# Tuning a minibinder against an Actinomycetota MPN domain-containing protein

The only tryptophan in this Actinomycetota MPN domain-containing protein sat on a strand in the binding site, alongside a long second strand and two short stretches of helix. The starting minibinder, 69 residues long, laid its own strands against the target's strands and rested its second helix across the site.

Target sequence: MSASRNEGSTTMARSRKSYPQGMALQVVSTYLVRETVSSELDTVSTPEDAAKVVRDLFDFDHLDREQFVALALNTKNRVIGVWAVSVGSLNASIVHPRELFKPAVMLSAASIVIAHNHPSGDPTPSGADIQLTRRIVKGGDVLGIELLDHVVVGDESIASLRDLGLM

Starting binder: MSELLKKKSDYSWPIAFFDNGEITIQVTTTIFLDDDDSDDEILLLIELAKERNKEVAKKFIERIRKIAQ

All structures and binding outcomes here were computed, and none was measured. Each candidate made one or more swaps in the parent, the best binder up to that point, and replaced it only when predicted to be better.

## Candidate 1

p.Ala16His + p.Arg63Ile + p.Ile67Asn was predicted to bind more weakly than the parent. On the binder's second helix, Arg63 had hydrogen-bonded to the backbone of target Leu57 and touched Phe58 and Asp59, whereas isoleucine only met Leu57. Asn67 gave up the packing against target Asp56 and Leu57. On the first strand, His16 reached target Met106 and Leu107 but lost the backbone pairing with Val82. The pose moved, and no single swap could be blamed.

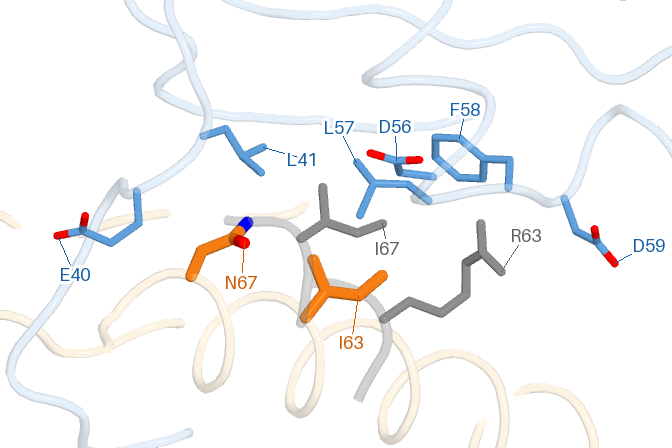
Close-up of p.Arg63Ile + p.Ile67Asn near target Asp56, Leu57, Phe58 and Asp59, with old side chains gray, new ones orange and target residues blue. Each close-up shows one of several predicted models, with close polar atoms joined by dashes; the text counts only contacts that most of the models share.

## Candidate 2

p.Asn53Val gave a far poorer predicted binder, with no reliable pose. From the second helix, Asn53 had hydrogen-bonded to target Ser29 and the backbone of Val27. Valine has no amide to do that, so the swap probably removed a polar anchor between the helix and the target strand.

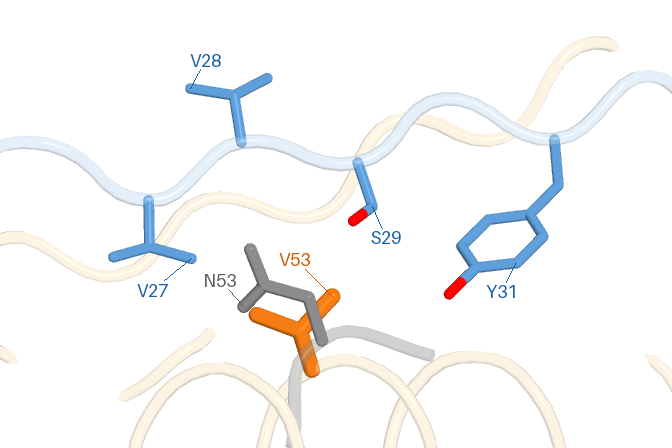
Close-up of p.Asn53Val with target Val27, Val28, Ser29 and Tyr31.

## Candidate 3

p.Phe18Val + p.Thr28Gly + p.Arg65Tyr was computed to be unfavorable. Val18 kept its backbone pairing with target Ile80 but lost the ring's packing on Leu41 and Ile80 to Val82. Gly28, on the second strand, only grazed target Gln26 and Val28, where threonine had nestled. On the helix, Tyr65 replaced a salt bridge to target Glu35 with a hydrogen bond and some packing. Any of these could have contributed.

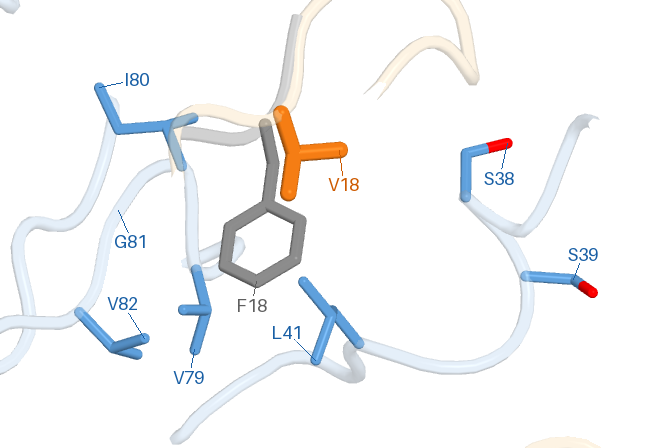
Close-up of p.Phe18Val with target Ser38, Leu41 and Val79 to Val82.

## Candidate 4

p.Trp13Val was predicted to bind more tightly and became the parent. On the first strand, tryptophan had spread over target Ala84, Val85 and Ser86, while valine touched only Ala84. Binder Tyr11 newly met target Arg65. The contacts did not clearly explain the gain, though the bulky indole may have fitted awkwardly.

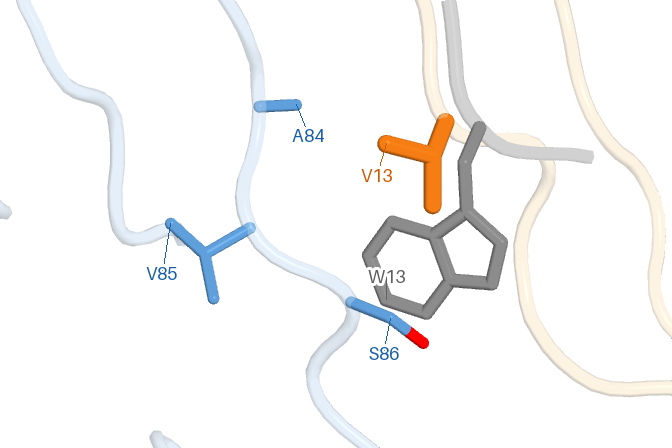
Close-up of p.Trp13Val with target Ala84, Val85 and Ser86.

## Candidate 5

With p.Pro14Leu, the design was predicted to bind far more tightly, and the swap was carried forward. Pro14 had paired with target Ala84. In the new pose, Leu14 lay against target Trp83 and Pro103, taking over from binder Ile15. The strand register had slid by one residue, so binder Val13 now paired with target Ala84, and Tyr11 with Val87. Proline lacks a backbone NH and restricts strand geometry, so removing it plausibly allowed this longer pairing.

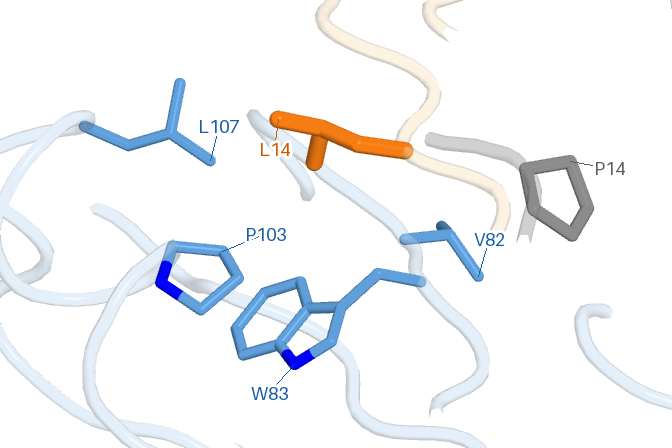
Close-up of p.Pro14Leu with target Val82, Trp83, Pro103 and Leu107, the old binder overlaid on the new pose.

## Candidate 6

p.Ile15Phe + p.Ala16Arg + p.Ala49Gly was computed to be strongly unfavorable, and no dependable pose emerged. Ile15 had paired with target Val82 and touched Leu57, Ala16 had sat close to target Ile80 and Leu107, and helix residue Ala49 had rested on target Val27. Crowding along the first strand or a glycine-loosened helix could each have been responsible.

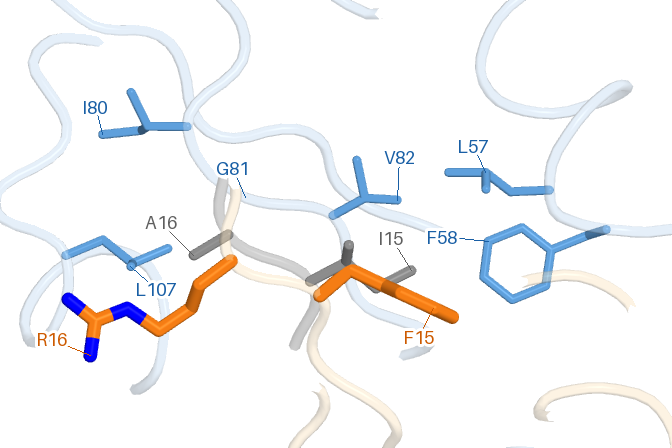
Close-up of p.Ile15Phe + p.Ala16Arg with target Leu57, Phe58, Ile80 to Val82 and Leu107.

## Candidate 7

p.Leu14Glu + p.Ile23Tyr + p.Arg63Lys left predicted binding about the same, so the parent stayed. Glu14 still lay on target Trp83 and Pro103, suggesting that the earlier gain owed more to losing proline than to leucine's hydrophobicity. On the second strand, Tyr23 kept isoleucine's contacts with target Val33 and Val37. Lys63 added a hydrogen bond to the backbone of target Leu57 and a salt bridge to Asp59. Gains and losses may have cancelled.

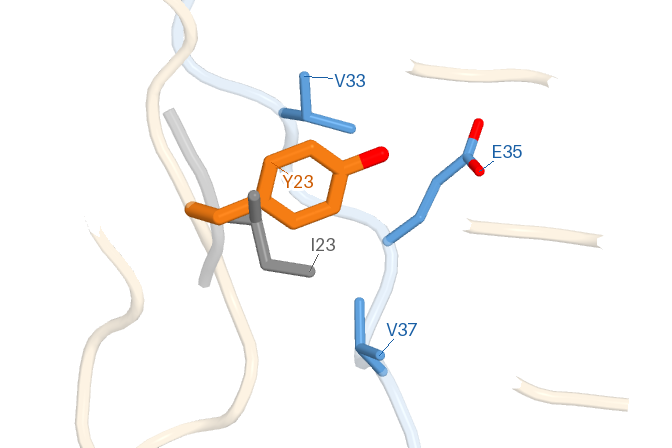
Close-up of p.Ile23Tyr with target Val33, Glu35 and Val37.

## Candidate 8

p.Asp10Glu made no real difference to predicted binding. Either acid, early in the first strand, rested against target Ser86, and the extra methylene found no new partner.

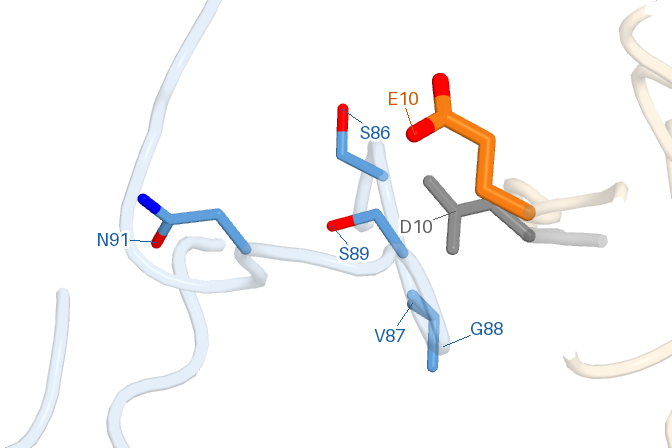
Close-up of p.Asp10Glu with target Ser86 to Ser89 and Asn91.

## Candidate 9

p.Val13Phe + p.Ile23Tyr + p.Lys54Arg was a better predicted binder and became the parent. Phe13 kept the backbone pairing with target Ala84 and now packed among Phe58, Val82, Trp83, Ala84 and Val87, a hydrophobic patch well suited to an aromatic ring. Tyr23 retained its contacts with target Val33 and Val37, and helix residue Arg54 kept the backbone hydrogen bond to target Tyr31. Binder Gly21 also began pairing with target Val37. Phe13 showed the clearest structural change, but it was never tested alone.

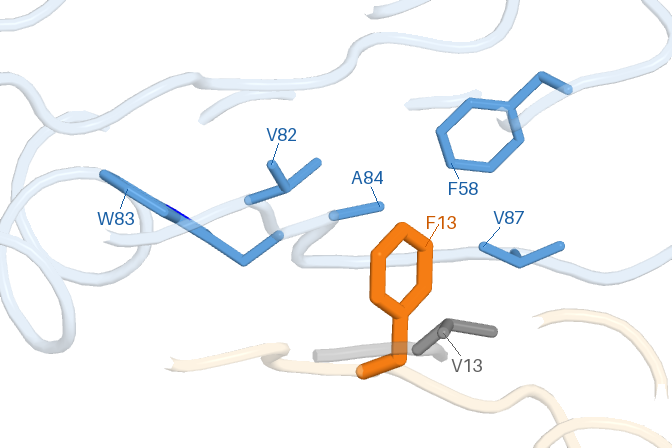
Close-up of p.Val13Phe with target Phe58, Val82, Trp83, Ala84 and Val87.

## Candidate 10

p.Leu44Phe was computed to be neutral. Neither side chain at this second-helix position made lasting contact with the target.

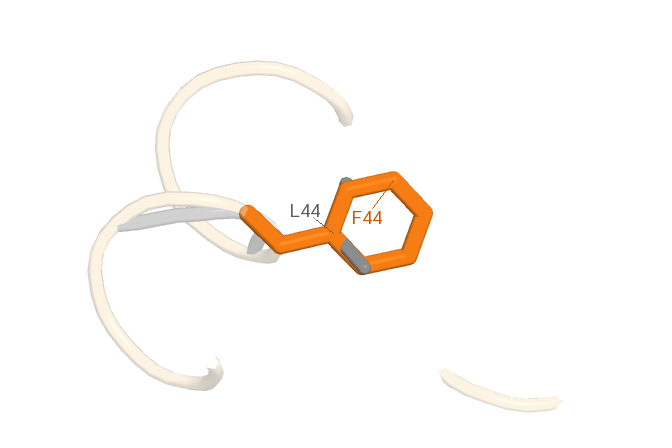
Close-up of p.Leu44Phe, the old binder overlaid on the new pose, with no target residue near enough to draw.

## Candidate 11

p.Lys6Asn was predicted to bind about as well as the parent. This first-helix residue reached target Ser89 through its backbone, which asparagine could supply equally well. New contacts from binder Asp10 to target Val87, Ser89 and Leu90 brought no evident benefit.

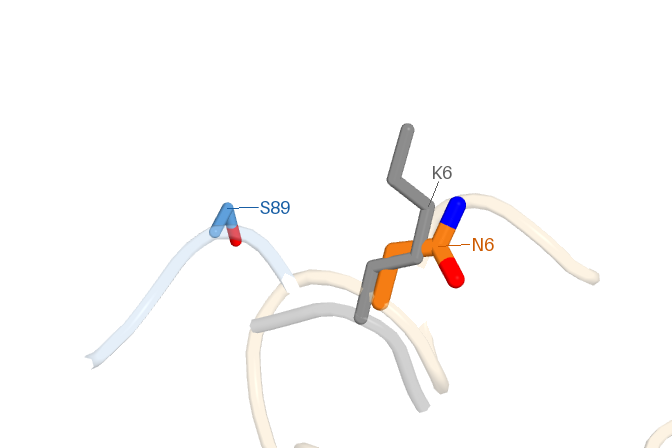
Close-up of p.Lys6Asn with target Ser89.

## Candidate 12

p.Ile25Gln + p.Ile31Trp + p.Arg54Ile was predicted to bind far more weakly, and could not be placed with confidence. Binder Ile25 and Ile31 had paired with target Tyr31 and Leu25, respectively, and the Arg54 backbone had bonded to Tyr31. Since these were main-chain contacts, the damage may have been indirect: replacing two strand-favoring isoleucines could have disturbed the second strand's shape or packing.

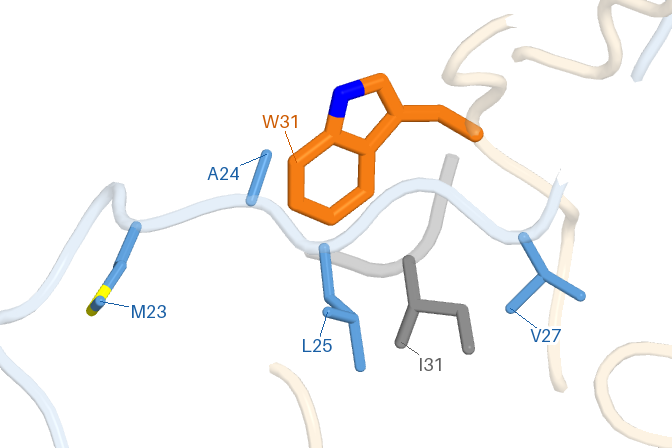
Close-up of p.Ile31Trp with target Met23, Ala24, Leu25 and Val27, the variant overlaid on the parent's pose.

## Candidate 13

p.Phe13Trp + p.Leu14Pro + p.Tyr23Ile was a much poorer predicted binder. These swaps restored three starting residues, and the original register returned: Pro14 paired with target Ala84, and binder Tyr11 lost target Val87. Trp13 left the Phe58 patch for target Gln67, Ala84 and Ser86, while Ile23 kept only its backbone pairing with target Val33. This agreed with proline disfavoring the longer pairing.

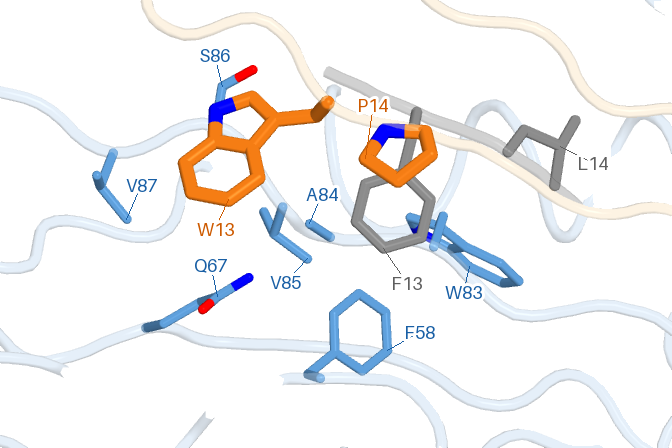
Close-up of p.Phe13Trp + p.Leu14Pro with target Phe58, Gln67 and Trp83 to Val87.

## Candidate 14

Predicted binding was essentially unchanged by p.Leu33Val. At the end of the second strand, the shorter side chain stopped touching target Tyr19 and Met23 but kept the backbone pairing with Met23, so that packing seemed dispensable.

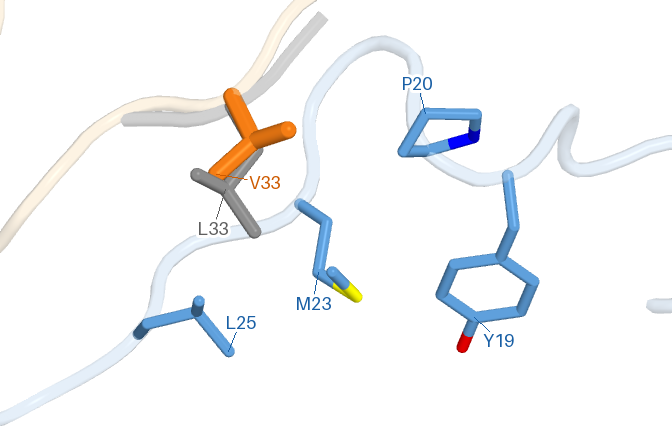
Close-up of p.Leu33Val with target Tyr19, Pro20, Met23 and Leu25.

## Candidate 15

p.Glu22Ser + p.Phe32Tyr + p.Asp37Glu came out level with the parent in predicted binding. Ser22 only brushed target Arg34, where glutamate had packed, and Tyr32 kept target Ala24 but lost Leu90. Loop position 37 had no steady partner either way. Even losing the pairing of binder Gly21 with target Val37 carried no apparent net cost.

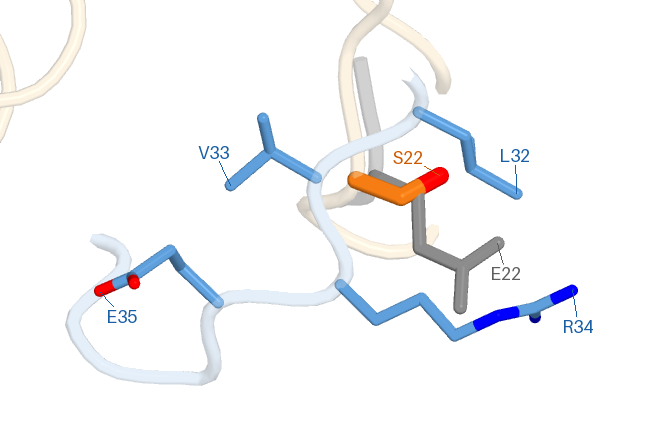
Close-up of p.Glu22Ser with target Leu32 to Glu35.

## Candidate 16

p.Phe32Leu + p.Leu33Phe + p.Asp36Asn was computed to be neither favorable nor unfavorable. Leu32 covered target Ala24 and Leu90 as the ring had. Phe33 stayed on target Met23 and traded Tyr19 for Ala24 and Leu25, while loop residue 36 remained unengaged. This end of the strand appeared to accept varied hydrophobic shapes.

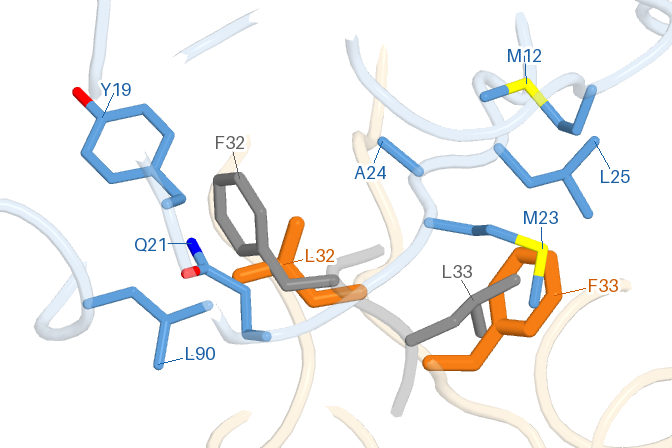
Close-up of p.Phe32Leu + p.Leu33Phe with target Tyr19, Met23, Ala24, Leu25 and Leu90.

## Candidate 17

p.Ser38Asp had no appreciable effect on predicted binding. This binder loop position lacked a steady target contact before and after, and the added charge found no partner.

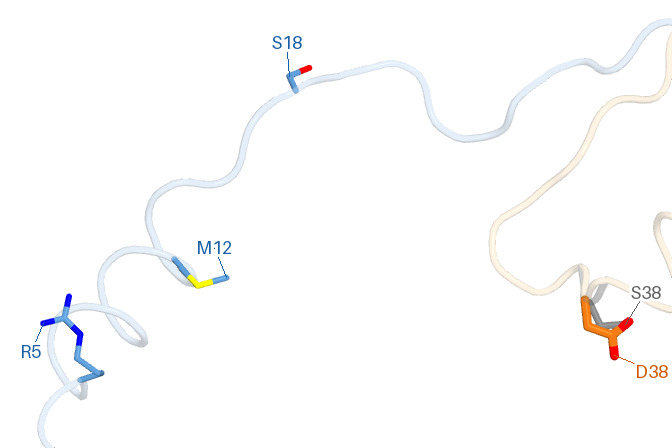
Close-up of p.Ser38Asp with target Arg5, Met12 and Ser18.

## Candidate 18

p.Phe18Ile was predicted to bind more weakly. In the parent, Phe18 only skimmed target Leu32. Ile18 instead paired with target Ile80 and packed on Ile80 and Gly81, but the strand slipped back to its starting register, with binder Leu14 opposite target Ala84 and Tyr11 parted from Val87. The local gain apparently came at the expense of the pairing farther along.

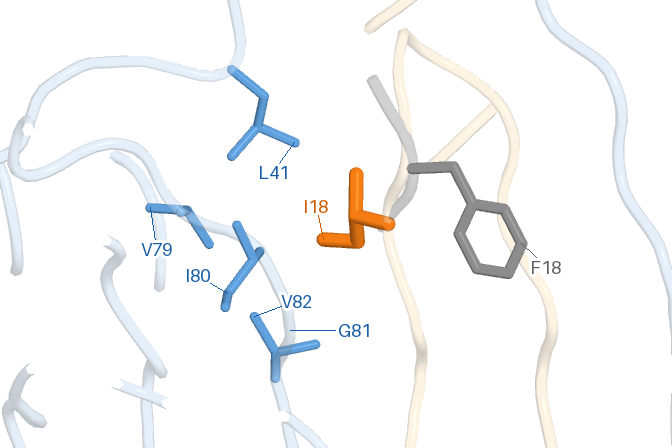
Close-up of p.Phe18Ile with target Leu41 and Val79 to Val82, the old binder overlaid on the new pose.

## Candidate 19

p.Phe13Ile + p.Tyr23Trp + p.Asp39Phe was computed to be highly unfavorable. Ile13 left the Phe58 patch and hardly met the target, and the register again slipped back. Trp23 kept its backbone pairing with target Val33 but lost the packing on Val33 and Val37. Helix position 39 made no steady contact either way. Valine at 13 had supported the longer pairing, so losing the ring may not have been the whole explanation.

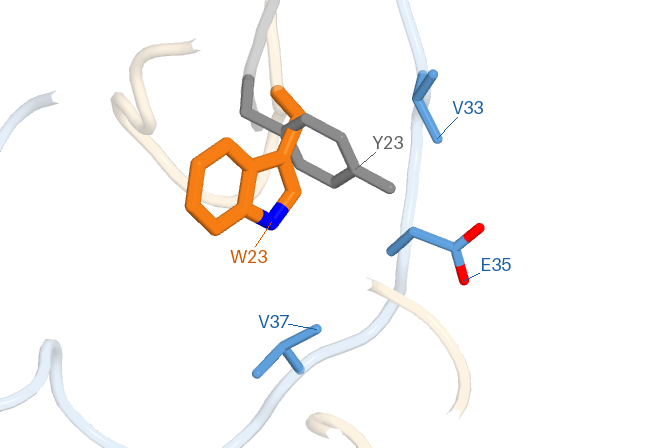
Close-up of p.Tyr23Trp with target Val33, Glu35 and Val37.

## The best design and what the target wanted

Candidate 9 was the best overall, carrying p.Trp13Phe + p.Pro14Leu + p.Ile23Tyr + p.Lys54Arg relative to the start. It was predicted to bind far more tightly than the starting design, with a confidently modelled interface.

Final binder: MSELLKKKSDYSFLIAFFDNGEYTIQVTTTIFLDDDDSDDEILLLIELAKERNREVAKKFIERIRKIAQ

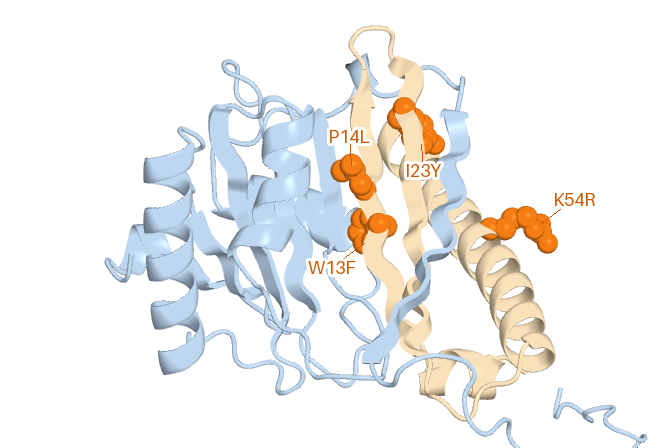
The whole final complex, with the target pale blue, the binder pale orange and side chains that differ from the start as orange spheres.

The predictions favored a binder that paired with both target strands. Its second strand ran along target Met23 to Val33, and its first placed binder residues 11, 13, 15 and 17 opposite target Val87, Ala84, Val82 and Ile80. That register went with phenylalanine at 13, among target Phe58, Val82 and Trp83, and a non-proline residue such as leucine at 14, against target Trp83 and Pro103. On the helix, the predictions favored the polar amide of Asn53 facing target Val27 and Ser29.

They argued against tryptophan at binder position 13, proline at 14, isoleucine at 18 and valine at 53. Binder Ile15, Ala16, Ile25, Ile31, Ala49, Arg63, Arg65 and Ile67 looked worth keeping, although they were only changed in groups, and lysine appeared acceptable at 63. Binder positions 6, 10, 22, 32, 33, 36 to 38 and 44 tolerated the swaps tried, with no predicted gain.